A binder at this site on a gammaproteobacterial sulfurtransferase faces a mixed chemical problem. The surface is mostly helical, with aromatic rings lying among charged and polar side chains, so covering the rings must not strand their neighbours without water or a hydrogen-bonding partner. The binder here is a nanobody of 113 residues. All structures and outcomes below are computed predictions, and none has been measured in an assay.

Target sequence: MGLLINGEEVLTDEYGYLIHSSDWHENIATVIAEEEAITLVKDHWHVIYLLRNFYQQYHKTPPIRILVNQLAVQIGSEKANSLYLNNLFPKGVLKQASKLAGLPRPARCM

Starting nanobody: DVQLVESGGGLVQPGGSLRLSCAASESIFKTYAMAWYRQGPGEQRELVAVILSSGLAIYADSVKGRFTISRDNAKNMVYLLMSNLRPEDTAVYYCNRDFGGPWGQGTQVTVSS

Predicted complex (target, then binder):
């Protein structure tokens, strides 16, 4: 399976998750967002990089509670909550955010 | 094909400022977010700041408000302006793309009274 990015094929699994997280770059996130019907704004990028940084350090995705706390550092505590995250990622916060971030499919996948 | 050269480190007193520079290859610079990392003595390398190709910056909690990451796309340069430096900022600083490697030699920053 693959995505076409500027004429180059990037390998994905059957659900659209990157096979190799090191292949990821910003244009891949943009292509995946179009397929997910998400218009990327600043706070999507905050979540994407919080996930990538956590994964780079711990080799797993954070629990939602940790993600909310980390997001609050970037955008403030009054805005950083689970409702806001669900609005950013309506089909599942960790599901969609991990896909956009080029990270492995979450264990609680559909 | 990846070429990353860090510079601008040095010895500085607490409360001082330094500006680090990183020269990167054009192909890496145009495609990837660029980041600064640091590694203190006996510590794991940690992310300090990320800057997207759009210019959006994301900071570690420990440096937010004191450090500023920036990029010059015309020169393929990334910068880290460090202000109000503390002894705990002492580390070798590395530049790379997000999820990057191999690593350069880095540039040493030493903050001591």
């Amino acid at each position: 399976m693959g995505l076409l990015i500027n004429g180059e094929e990037v390998l994905t699994d059957e659900y659209g998750y990157l096979i190799h997280s090191s292949d990821w770059h910003e244009n891949i996130a943009t292509v995946i967002a179009e397929e997910e019907a998400i218009t990327l704004v600043k706070d999507h990028w905050h979540v994407i990089y919080l996930l990538r940084n956590f994964y780079q350090q711990y080799h797993k995705t954070p629990p939602i509670r940790i993600l909310v706390n980390q997001l609050a550092v970037q955008i403030g505590s009054e805005k950083a909550n689970s409702l806001y995250l669900n609005n950013l990622f309506p089909k599942g916060v960790l599901k969609q955010a991990s896909k956009l971030a080029g990270l492995p499919r979450p264990a609680r996948c559909m | 094909d990846v070429q990353l050269v860090e510079s601008g480190g040095g010895l500085v007193q607490p409360g001082g400022s330094l500006r680090l520079s990183c020269a990167a290859s054009e192909s890496i610079f145009k495609t990837y977010a660029m980041a600064w990392y640091r590694q203190g003595p006996g510590e794991q390398r940690e992310l300090v700041a990320v800057i997207l190709s759009s210019g959006l910056a994301i900071y570690a909690d420990s440096v937010k408000g004191r450090f500023t990451i920036s990029r010059d796309n015309a020169k393929n340069m990334v910068y880290l302006l460090m202000s109000n430096l503390r002894p705990e900022d002492t580390a070798v600083y590395y530049c790379n793309r997000d999820f990057g490697g191999p690593w350069g030699q880095g540039t040493q920053v030493t903050v001591s009274s």

Numbering runs sequentially along each chain and follows no antibody scheme. Each candidate carries mutations in the nanobody and is compared with the template, the best design so far, which at first is the starting sequence.

## Candidate 1: p.Phe99Pro

Phe99, in CDR3, lies against the target's Ser21, Arg52, Tyr55, Gln56 and Leu103. With proline there, predicted affinity is far lower. The model finds no reliable pose, probably because proline both removes a broad aromatic surface and constrains the loop backbone.

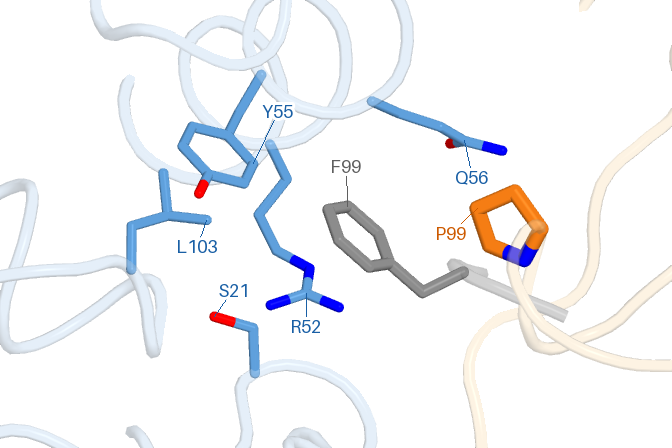
The p.Phe99Pro variant is laid onto the template's pose, with the old side chain gray, the new one orange and target Ser21, Arg52, Tyr55, Gln56 and Leu103 blue. Only one of the repeated predictions is pictured each time, with dashes for its possible hydrogen bonds; only those that persist from model to model count as bonds in the text.

## Candidate 2: p.Tyr59Trp

Tyr59, in CDR2, hydrogen-bonds through its backbone to target Gln74. Tryptophan leaves predicted affinity about the same, and the template stands. The bond persists, as expected of a contact that does not use the side chain.

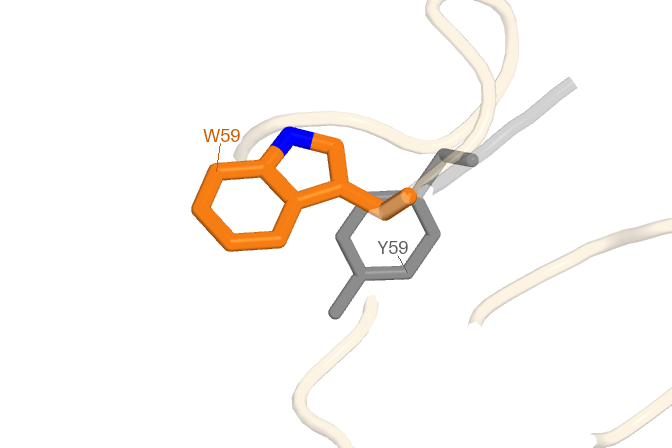
The p.Tyr59Trp mutation is shown, with no target residue near enough to be drawn.

## Candidate 3: p.Leu56Asn

Leu56, in CDR2, rests on the target's Lys42 and Trp45. Predicted affinity decreases sharply with asparagine, and the complex is no longer placed with confidence. A polar amide is likely a poor cover for an indole ring and the hydrocarbon stem of a lysine.

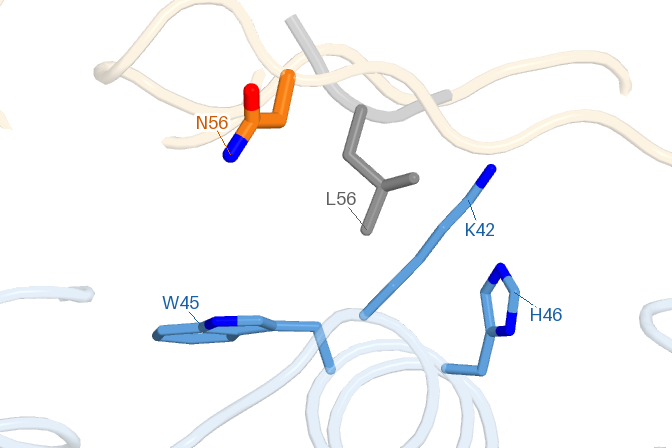
The p.Leu56Asn mutation is shown with target Lys42, Trp45 and His46.

## Candidate 4: p.Leu52Tyr and p.Phe99Asp

Leu52, in CDR2, touches target Glu26, Trp45 and Tyr49, while Phe99 covers the patch around target Tyr55. Together, these mutations give much lower predicted affinity and no dependable pose. Tyrosine may be too bulky, or aspartate too costly to bury, but the two effects cannot be separated.

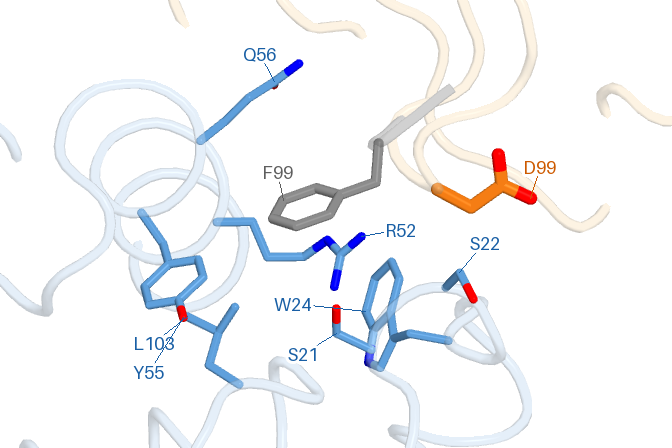
The p.Phe99Asp mutation is shown with target Ser21, Ser22, Trp24, Arg52, Tyr55, Gln56 and Leu103.

## Candidate 5: p.Val50Leu and p.Tyr59Trp

Val50, in CDR2, meets target Tyr49, and Tyr59 makes the backbone bond to target Gln74. Predicted affinity increases greatly, and this candidate becomes the template.

Both contacts remain, although the binder's Leu56 loses touch with target Trp45. Since p.Tyr59Trp alone is neutral, the gain probably comes from Leu50, on its own or in concert with Trp59. Its longer side chain may fit more closely against the Tyr49 ring.

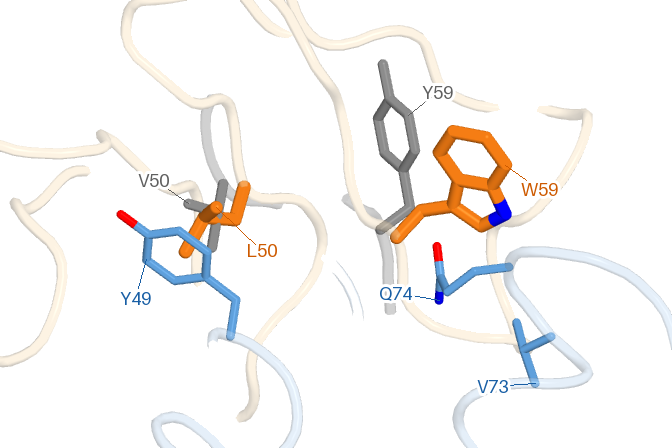
The p.Val50Leu and p.Tyr59Trp mutations are shown with target Tyr49, Val73 and Gln74.

## Candidate 6: p.Leu52Arg

Arginine replaces the leucine that contacts target Glu26, Trp45 and Tyr49. Predicted affinity is much lower, and the binding orientation becomes uncertain. A salt bridge to Glu26 might seem within reach, but the position also faces two aromatic rings, which apparently suit a nonpolar side chain better than a large charged one.

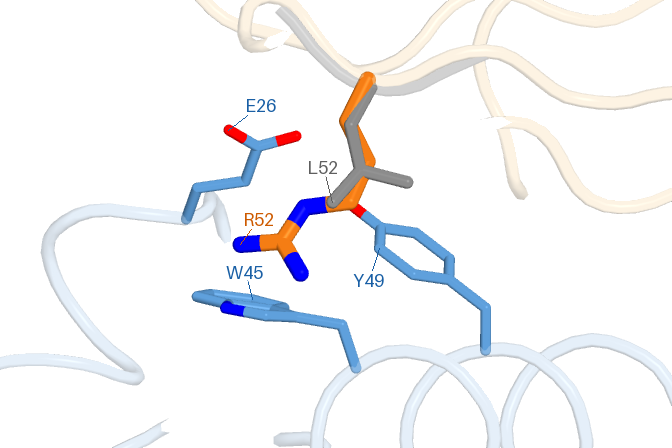
The p.Leu52Arg variant is laid onto the template's pose beside target Glu26, Trp45 and Tyr49.

## Candidate 7: p.Arg97Asn and p.Gly100Gln

In the template's CDR3, Arg97 only grazes target Ser22, and Gly100 just reaches target Gln56. The pair of mutations decreases predicted affinity steeply, leaving no credible pose. Such faint contacts do not explain the loss. Either residue may help to shape the loop.

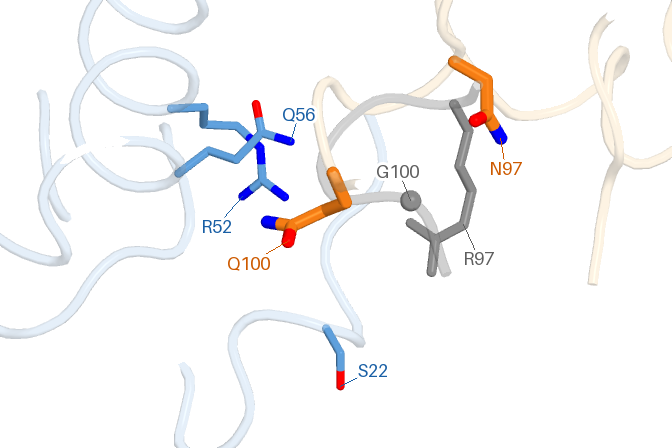
The p.Arg97Asn and p.Gly100Gln mutations are shown with target Ser22, Arg52 and Gln56.

## Candidate 8: p.Arg97Leu

Here Arg97, with its marginal contact to target Ser22, changes alone. Predicted affinity is far lower, and the model cannot settle on a pose. Arginine therefore matters more than its contacts suggest, perhaps because its charge or length supports the CDR3 conformation. Its loss could also account for candidate 7.

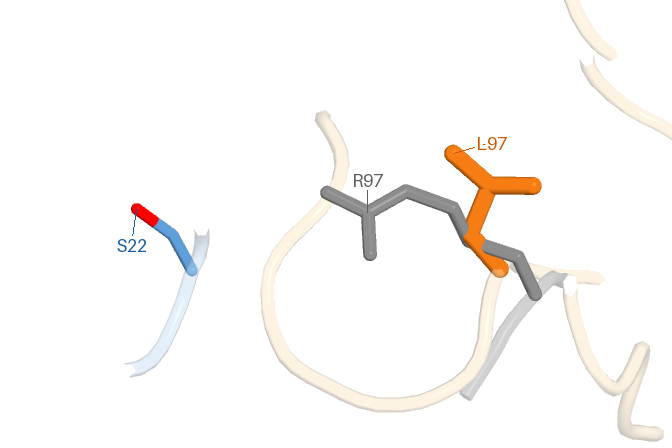
The p.Arg97Leu mutation is shown with target Ser22.

## Candidate 9: p.Phe99Ile

Isoleucine replaces the ring that spans target Ser21, Arg52, Tyr55, Gln56 and Leu103. Predicted affinity decreases, and the template is kept. Ile99 reaches only Arg52 and Gln56, while the framework's Tyr37 gains a hydrogen bond to target Gln56. A smaller hydrophobic group seems enough to hold the pose, but it covers less of the patch.

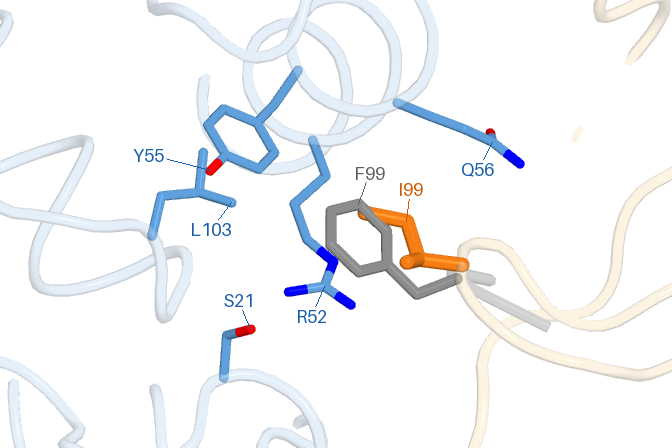
The p.Phe99Ile mutation is shown with target Ser21, Arg52, Tyr55, Gln56 and Leu103.

## Candidate 10: p.Thr31Tyr

Thr31, in CDR1, sits against target His25. With tyrosine, predicted affinity is higher, and the mutation is carried forward.

Tyr31 contacts both His25 and Asn27 and forms a backbone-to-backbone hydrogen bond with target Glu26. The backbone of the binder's Ala33 also bonds to Glu26, though its Asp98 stops packing against target Arg52. The larger ring plausibly helps seat CDR1 along this stretch.

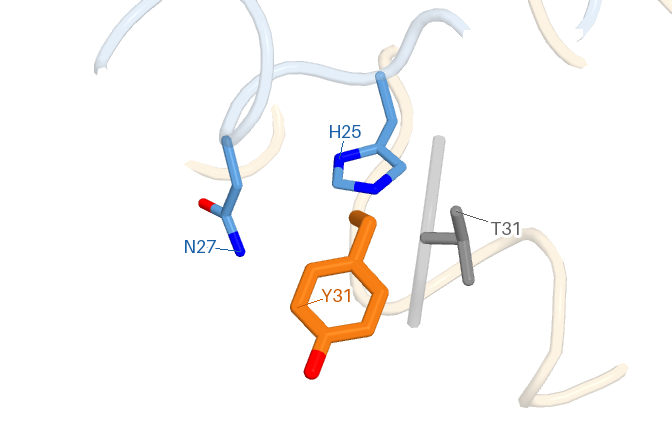
The p.Thr31Tyr mutation is shown with target His25 and Asn27.

## Candidate 11: p.Leu52Met

Methionine takes the place of Leu52, which touches target Glu26, Trp45 and Tyr49. Predicted affinity increases, giving a new template.

Met52 keeps the two aromatic partners and drops Glu26, and the bond from binder Ala33 to Glu26 also disappears. The gain may thus reflect a better fit: methionine is nonpolar like leucine but unbranched, and its polarizable sulfur suits aromatic rings.

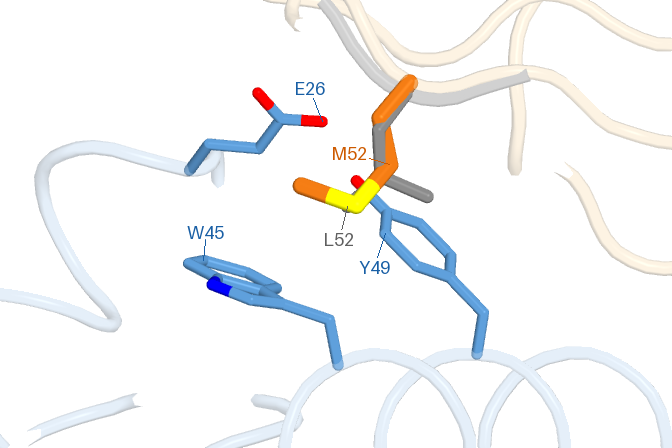
The p.Leu52Met mutation is shown with target Glu26, Trp45 and Tyr49.

## Candidate 12: p.Ala33Leu and p.Ala57Ile

Ala33, in CDR1, packs against target Tyr49, and Ala57, in CDR2, brushes target His46 and Gln74. Enlarging both gives far lower predicted affinity.

Leu33 leaves Tyr49 and only skims target Trp24 and Glu26, while Ile57 finds no stable partner. The binder's Leu56 regains target Trp45, but its Asp98 loses Tyr49 and its Lys64 no longer packs on target Val73. Added bulk may displace the nanobody, though neither mutation is tested alone.

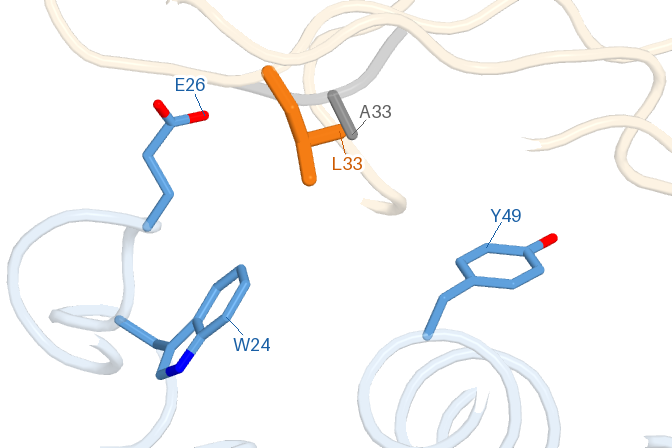
The p.Ala33Leu mutation is shown with target Trp24, Glu26 and Tyr49.

## Candidate 13: p.Ser53His

Ser53, in CDR2, hydrogen-bonds to target Glu26. Predicted affinity is essentially unchanged with histidine, so serine stays. His53 makes only glancing contact with Glu26, which suggests that the serine's bond contributes little, perhaps because water can replace it.

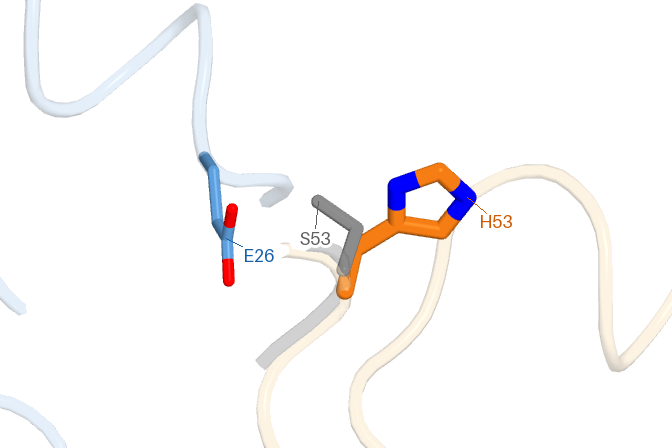
The p.Ser53His mutation is shown with target Glu26.

## Candidate 14: p.Tyr32Trp and p.Ser53Gly

Tyr32, in CDR1, leans on target His25, and Ser53 bonds to target Glu26. Predicted affinity is higher with the two mutations, and both enter the template.

Trp32 has little contact with His25 or Glu26, while Gly53 bonds to Glu26 through its backbone. Elsewhere, the binder's Phe29, Tyr31 and Met52 gain packing against target His25, Glu26 and His46, respectively. The loops may be settling closer, but neither mutation can be credited individually.

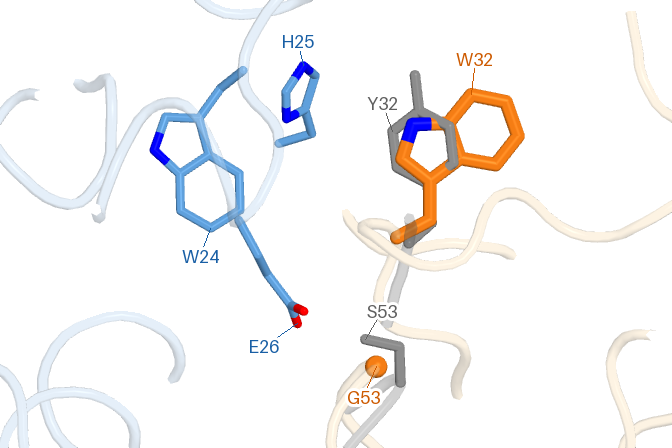
The p.Tyr32Trp and p.Ser53Gly mutations are shown with target Trp24, His25 and Glu26.

## Candidate 15: p.Phe99Ile

This mutation returns on the current template, where Phe99 touches target Arg52, Tyr55, Gln56 and Leu103. Predicted affinity stays about level, and phenylalanine is retained.

Ile99 again reaches only Arg52 and Gln56. The binder's Tyr37 now both bonds to and packs against Gln56, and its Arg97 bonds to the backbone of target Trp24. These additions may offset the missing ring. The contrast with candidate 9 suggests that a mutation's cost depends on the surrounding interface.

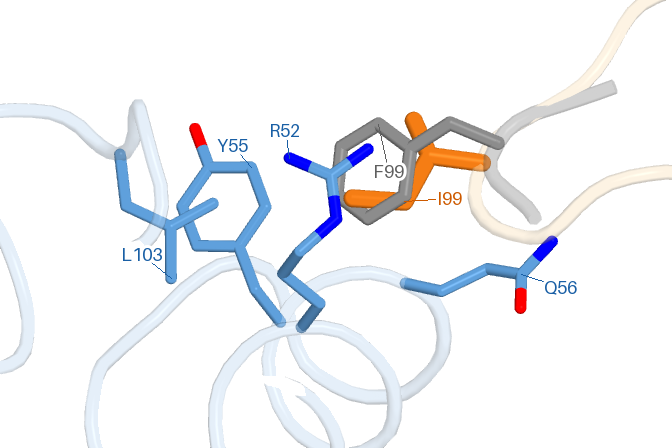
The p.Phe99Ile mutation is shown with target Arg52, Tyr55, Gln56 and Leu103.

## Candidate 16: p.Leu50Val and p.Asp98Gly

Leu50 and the CDR3 residue Asp98 both contact target Tyr49, and Asp98 forms a salt bridge with target Arg52. Predicted affinity decreases heavily, and no trustworthy pose emerges. Valine undoes an earlier, probably favorable mutation, while glycine removes the charge pair and may loosen the loop. Their separate shares are unknown.

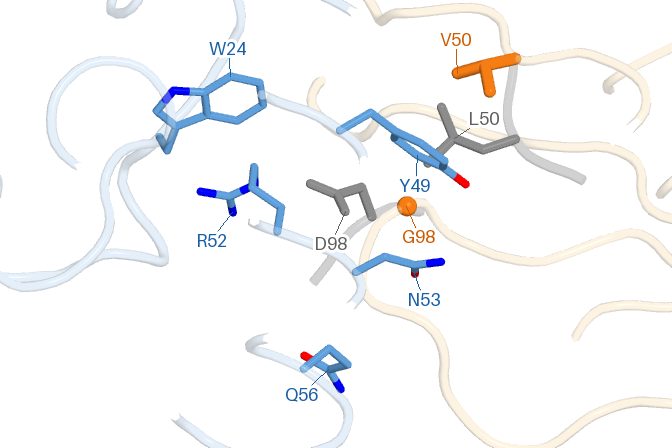
The p.Leu50Val and p.Asp98Gly mutations are shown with target Trp24, Tyr49, Arg52, Asn53 and Gln56.

## The resulting design

The best design is candidate 14, which carries p.Thr31Tyr, p.Tyr32Trp, p.Val50Leu, p.Leu52Met, p.Ser53Gly and p.Tyr59Trp. Its interface is modelled with confidence, and its predicted affinity is far higher than that of the starting nanobody.

Final sequence: DVQLVESGGGLVQPGGSLRLSCAASESIFKYWAMAWYRQGPGEQRELVALIMGSGLAIWADSVKGRFTISRDNAKNMVYLLMSNLRPEDTAVYYCNRDFGGPWGQGTQVTVSS

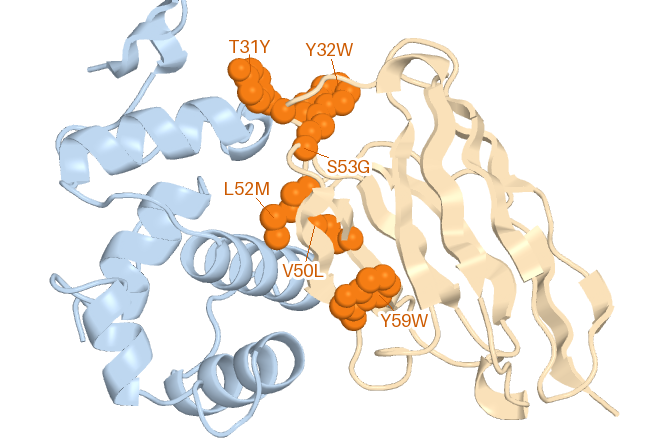
The whole final complex is shown with the target pale blue, the binder pale orange and the side chains that differ from the start as orange spheres.

## What the predictions favor

The predictions favor nonpolar cover for the target's Trp45 and Tyr49 and the stem of Lys42, supplied by the binder's Leu50, Met52 and Leu56, with Ala33 and Ile58 also against Tyr49. Along target His25 to Asn27, they favor tyrosine at binder position 31, and the best design holds Glu26 through the backbones of Tyr31 and Gly53. Binder position 59 accepts either tyrosine or tryptophan, bonding to target Gln74 through its backbone.

In CDR3, the predictions favor keeping Arg97 despite its sparse contacts, and a hydrophobic residue at 99 facing target Arg52 and Gln56. Phenylalanine is the safer choice there, since isoleucine matches it only in the later template. Asp98 and its salt bridge to target Arg52 are worth preserving, although they are never tested alone.

In the binder, the predictions argue against arginine at 52, asparagine at 56, leucine at 97 and proline at 99. Extra bulk at 33 and 57, tyrosine at 52, aspartate at 99, asparagine at 97 and glutamine at 100 also call for caution, though the evidence against them comes only from paired mutations.